Client: One phenylalanine on my target meets three binder side chains at once. The target is a bacterial THAP4-like heme-binding beta-barrel domain-containing protein, and its partner is a 66-residue minibinder.

Target: MSQHLFIFSPGAWLGEGSIELNMSDEELGFFTKWTVSPPDSEGHIECLQEIQMKGLSETMHNRLVVSGQTPGGFTVQLENEPLGRVVGKGLISDKVIAWEFRIKELGFEGFEFYEKQEDGTYLMRAEFVTSDQFRTLIRGKVWQKAPTTTT

Starting binder: PSNIRVLERRILIDPFGFRYLLTIYDEDGVVRVRLRPIEPPDAVPLTREEFENRTPEEAEALARQR

The two are predicted to dock like this:
């Protein structure tokens, strides 16, 4: 039995957090939303993450595809416009869902950690570095979204 | 009034895909760095409620309009 919902079960999640940019003293707030699709015919789970930075109009879309699930791990594929398509390695434990990318040819390395809380929310942290030494630190939380179509 | 000379400008992209203008400049003999998000002109951000309540299909439609 999976001890996690989030990216392993169809549904929607909302979140918020901040990103710290190492070339500036500024910290930017953001909202995020995850939409997790049912597994496809091959058992792959597609997750769409939408992000809006506070005060900006542009939204971004990250597509994650989860595959190869085992009790302790999974394969993740990330696709977005700037990076194209990259593949990473996922880890699952009792309280944590995490994944990492280590793509030296693109100069893209990083990880995301989601730690499950007693109330079912996740606290998240992430750190990414590109080849130009642009480092980003991300902190936030996600929680399950109530259905928008209720009667 | 300061003497400012731009030394370098380039675009950086974060892991979410947002673009930033990096400016490295000399201000009165001191090298400084400024990093600013790049915005479409005349853009109006969604409210949090609008962002959270739109469907993925609605989000895709809005992205195509930009």
């Amino acid at each position: 039995m999976s001890q996690h919902l989030f990216i392993f079960s169809p549904g929607a999640w909302l979140g918020e957090g901040s990103i710290e940019l190492n070339m500036s003293d500024e910290e930017l707030g953001f909202f995020t939303k995850w939409t997790v699709s049912p597994p496809d015919s091959e058992g792959h789970i597609e997750c769409l993450q939408e992000i809006q930075m506070k005060g900006l109009s542009e939204t971004m879309h990250n597509r994650l595809v989860v595959s190869g699930q085992t009790p302790g791990g999974f394969t993740v594929q990330l696709e977005n416009e700037p990076l194209g398509r990259v593949v990473g390695k996922g880890l699952i434990s009792d309280k944590v869902i995490a994944w990492e990318f280590r793509i030296k040819e693109l100069g893209f390395e990083g990880f995301e950690f989601y730690e499950k809380q007693e109330d079912g929310t996740y606290l998240m942290r992430a750190e990414f570095v590109t080849s130009d030494q642009f480092r980003t630190l991300i902190r936030g939380k996600v929680w399950q979204k109530a259905p928008t179509t209720t009667t | 009034p300061s003497n400012i000379r731009v030394l370098e400008r380039r675009i950086l992209i974060d892991p979410f895909g947002f673009r930033y203008l990096l400016t490295i400049y000399d201000e009165d003999g001191v090298v400084r760095v400024r990093l600013r998000p790049i915005e479409p002109p005349d853009a109006v951000p969604l409210t949090r409620e609008e962002f959270e309540n739109r469907t993925p299909e609605e989000a895709e439609a809005l992205a195509r309009q930009r």

Consultant: That is target F134, against binder L12, Y20 and L35. Elsewhere, binder F16, F18 and F51 all reach target I51. Every structure and binding effect here is computed, not measured. Each variant is compared with the parent, the best design so far.

Client: What does binder mutation P40→D do to complex formation?

Consultant: It is predicted to have little effect, so the parent stays. The loop proline has no steady target contact. Aspartate touches target E58, but their like charges may cancel any benefit.

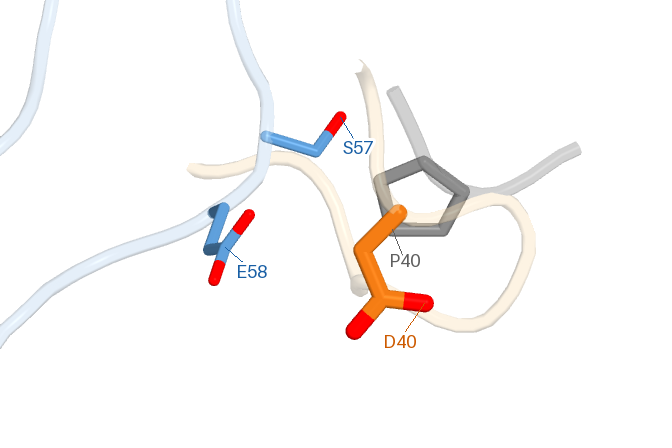
P40→D near target S57 and E58, with the old side chain gray, the new one orange and target residues blue. Only one of the repeated predictions is pictured each time, with dashes for its possible hydrogen bonds; some don't hold up in repeat predictions, and the text doesn't count them.

Client: Does F18→A + L46→A weaken or strengthen the predicted grip?

Consultant: It weakens it. Binder F18 rests against target I51, M53, E58 and M60, while binder L46 makes a backbone hydrogen bond to target Q52. The variant has no reliable pose, so lost hydrophobic packing is only a plausible cause.

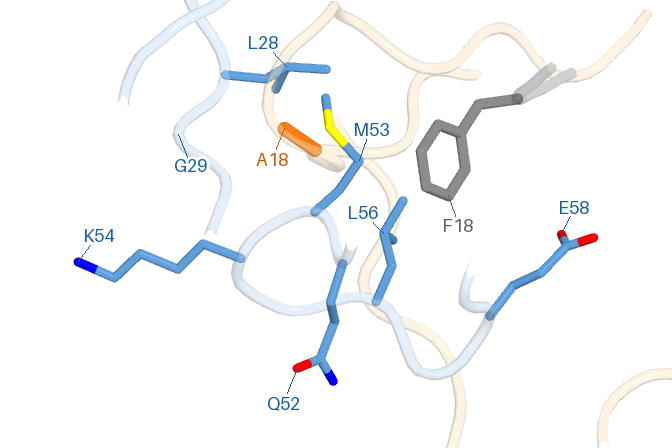
F18→A, overlaid on the parent's pose, near target M53 and E58.

Client: Is V33→Q a gain or a loss?

Consultant: A predicted gain, and it becomes the parent. Both residues, on the binder's third strand, only graze target M23. Binder E39 adds contacts with target S57 and E58, but nothing local explains the improvement.

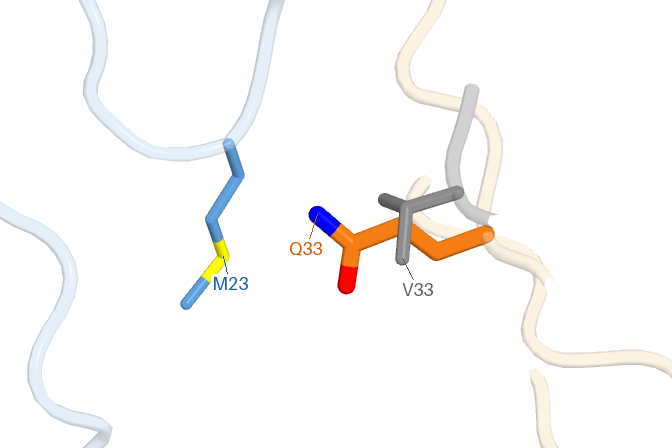
V33→Q beside target M23.

Client: Could P15→G cost the binder some grip?

Consultant: No, the modelled grip tightens, and the mutation is kept. The loop trades proline's packing against target F128, T136 and I138 for a backbone hydrogen bond to T136, and binder I13 gains one to target T130. Glycine probably lets the backbone settle against these strands.

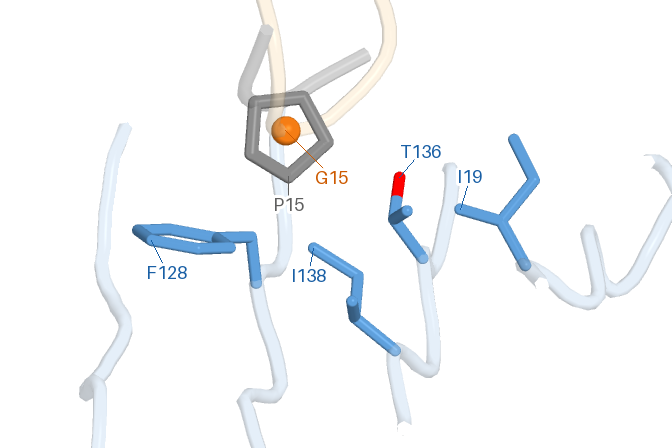
P15→G near target F128, T136 and I138.

Client: Would L12→I + F51→N tighten or loosen the grip?

Consultant: Loosen it greatly, by prediction, leaving no dependable pose. Binder L12 lies against target M23, D132 and F134, and binder F51 covers a patch including target F31, K33 and I51. Losing that ring may well matter, but the pair cannot separate the two effects.

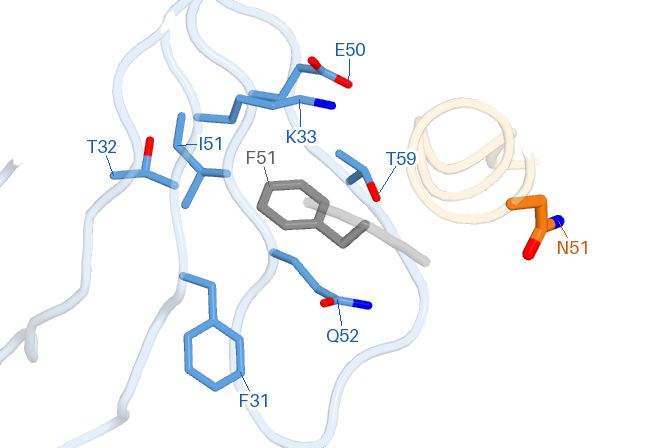
F51→N, overlaid on the parent's pose, near target F31, K33 and I51.

Client: How does L46→G + R48→E affect complex formation?

Consultant: It is predicted to be disfavoured, and the pose shifts. Binder position 46 loses its backbone hydrogen bond to target Q52. Position 48, in the binder's first helix, loses a salt bridge to target E16 and packing against target F31. Either mutation could be responsible.

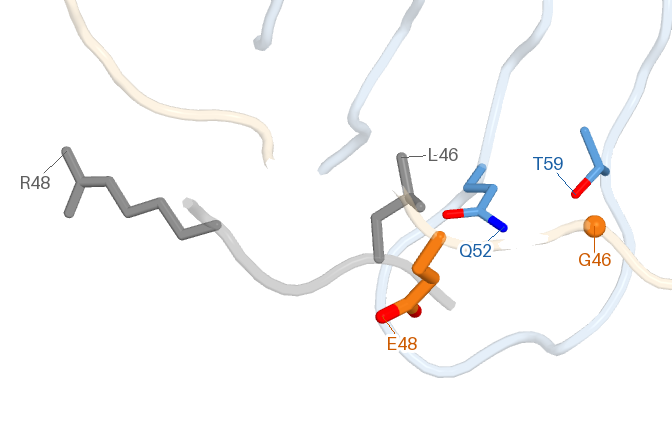
L46→G + R48→E near target Q52 and T59, with the parent overlaid on the new pose.

Client: Does R10→Y + F16→M weaken or strengthen binding?

Consultant: It sharply weakens predicted binding. In the parent, R10 pairs with target D132, and binder F16 nestles among target I19, F30, I51 and I138. No trustworthy pose emerges, so the damage could involve the charge, the ring or both.

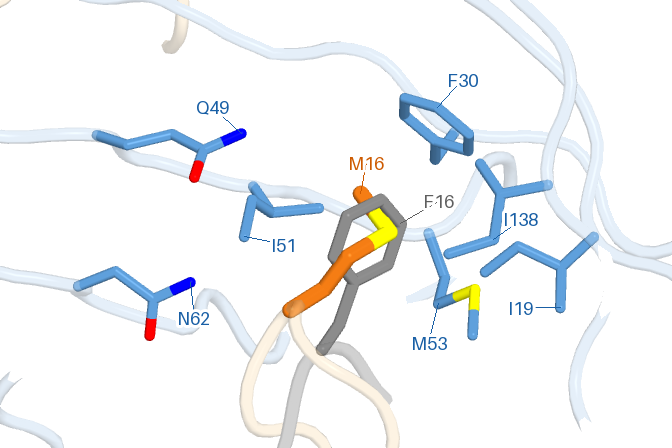
F16→M near target I19, F30, I51 and I138.

Client: Do you expect a gain or a loss from R54→N?

Consultant: A predicted gain, and it is carried forward. This loop arginine forms a salt bridge with target E50 but sits near positively charged target K33. Asparagine keeps the backbone hydrogen bond to K33, and binder P56 now touches target E50. Relief from repulsion may outweigh the lost bridge.

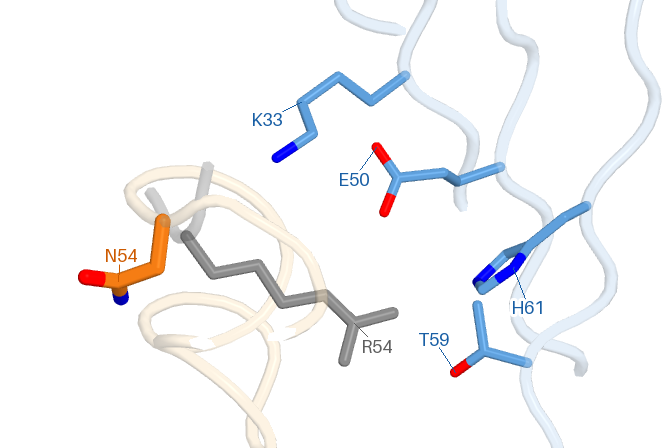
R54→N near target K33 and E50.

Client: Could P40→N cost any grip?

Consultant: No, the computed grip stays about the same, and the parent stands. Asparagine leans on target E58, as proline does in this parent. Binder A43 gains contact with that glutamate, while binder F18 and E39 lose theirs.

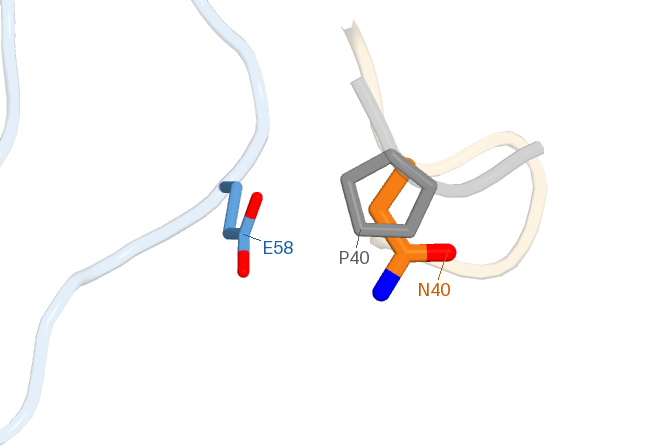
P40→N beside target E58.

Client: Would R48→P tighten or loosen the hold?

Consultant: The modelled hold loosens greatly. Proline keeps neither the salt bridge to target E16 nor the packing against target F31, and it may also strain the binder's helix.

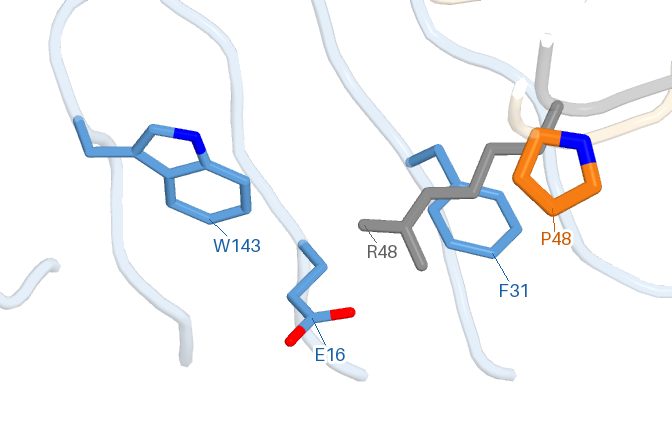
R48→P near target E16, F31 and W143.

Client: What is your prediction for complex formation with F51→W?

Consultant: It is predicted to be strongly disfavoured. Tryptophan retains target F31, T32, K33 and Q52 and reaches target L14, but gives up target E50, I51 and T59. The larger ring seemingly cannot sit where phenylalanine does.

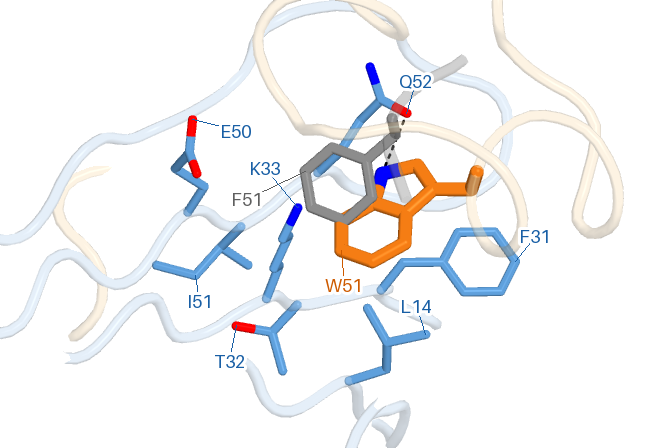
F51→W among target L14, F31, K33, E50 and I51.

Client: Does E52→W weaken or strengthen the grip?

Consultant: It weakens the expected grip. This helix position still touches target L14 and adds target W143, T32 and K145. However, binder F16, E39 and L46 each lose a hydrogen bond, so the bulk may unsettle the wider interface.

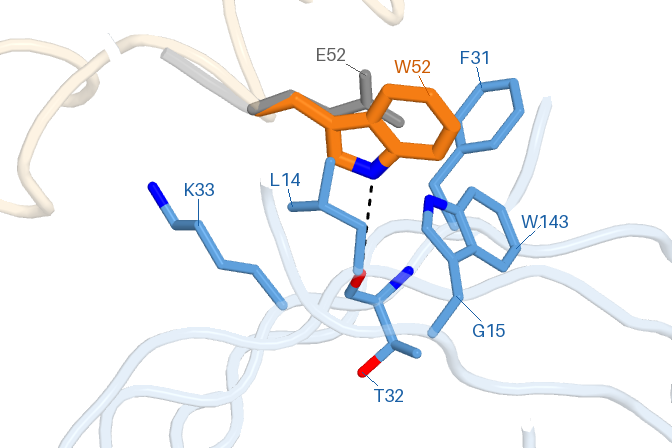
E52→W near target L14, T32 and W143.

Client: Is G15→Q a gain or a loss?

Consultant: A large predicted loss. Glutamine presses against target F108, F128 and I138 but forfeits the backbone hydrogen bond to target T136. Proline also packs here and trails glycine, suggesting that backbone fit matters more than filling space.

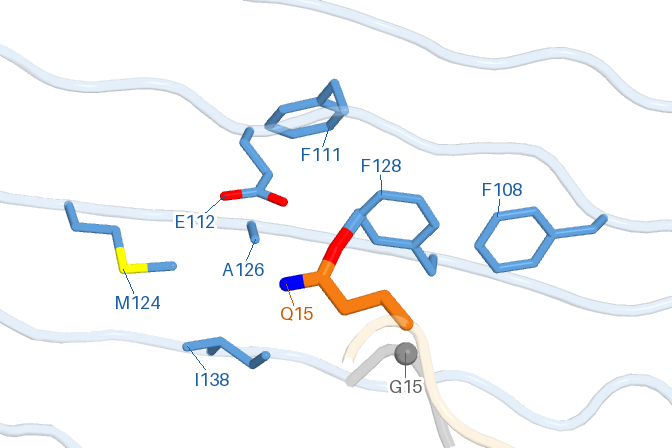
G15→Q near target F108, F128 and I138.

Client: Could L35→Y cost some of the hold?

Consultant: Yes, the predicted hold loosens. Leucine, on the binder's third strand, touches target M23 and F134. Tyrosine keeps F134 and adds hydrogen bonds to target N22 and E26, but both it and binder L12 lose target M23. The polar contacts apparently fail to repay that hydrophobic packing.

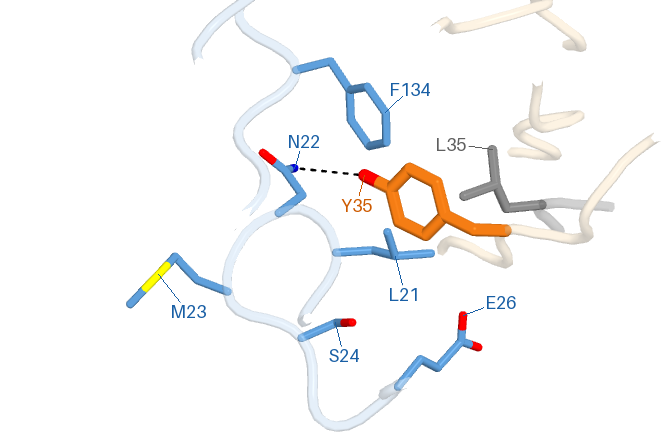
L35→Y near target N22, M23, E26 and F134.

Client: Would F18→A alone tighten or loosen the grip?

Consultant: Loosen it, by prediction. This strand position keeps target M60 but loses target I51, M53 and E58. Alanine is probably too small to cover this methionine-rich patch.

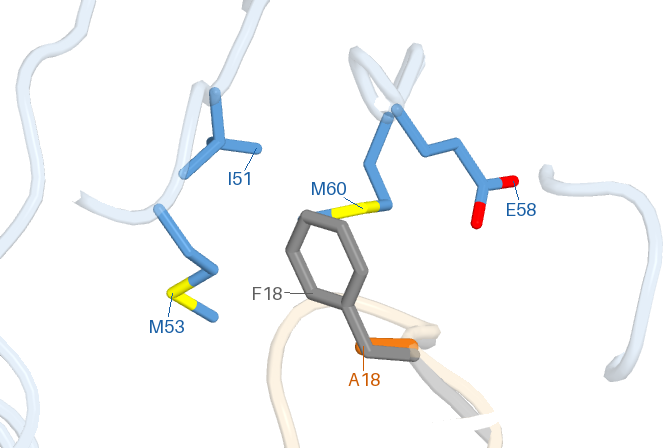
F18→A near target I51, M53, E58 and M60.

Client: How does P40→D + V44→R affect complex formation?

Consultant: It is predicted to be favoured, and both are kept. Binder position 40 swaps packing against target E58 for backbone hydrogen bonds to target S57 and E58. Binder position 44 only brushes S57, before and after. P40→D alone is neutral on the starting binder and V44→R never appears alone, so neither earns sole credit.

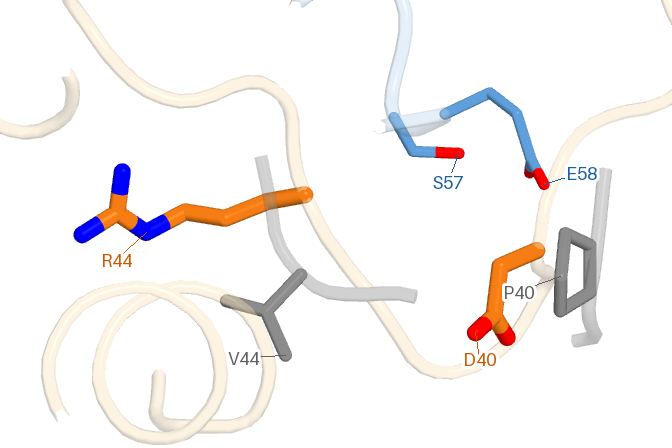
P40→D + V44→R near target S57 and E58.

Client: Which design ranks highest overall?

Consultant: The one carrying P15→G + V33→Q + P40→D + V44→R + R54→N. Its predicted binding is far better than the starting binder's, and its interface is modelled with confidence.

Final binder: PSNIRVLERRILIDGFGFRYLLTIYDEDGVVRQRLRPIEDPDARPLTREEFENNTPEEAEALARQR

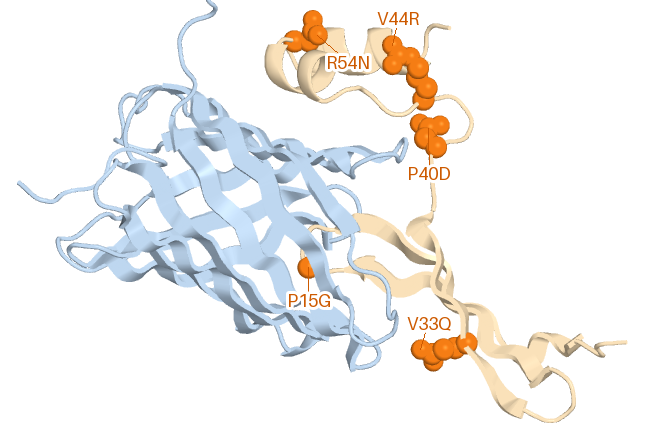
The final complex, with the target pale blue, the binder pale orange and side chains that differ from the start as orange spheres.

Client: What does this target want from a binder?

Consultant: The predictions favour closely fitting hydrophobic side chains on its strands: binder F18 on target I51, M53 and M60, binder F51 across target F31 and I51, and binder L35 on target M23 and F134. They also favour binder R48 opposite target E16. Binder F16 and R10 look useful too, though they are only mutated together.

In the binder's loops, the predictions prefer glycine at 15 for backbone hydrogen bonding, neutral asparagine at 54 beside target K33, and aspartate at 40 together with arginine at 44. Glutamine at binder position 33 helps for unclear reasons. They argue against shrinking binder F18, placing proline at 48, or adding bulk at 15, 35, 51 or 52, where new contacts come at the expense of existing ones.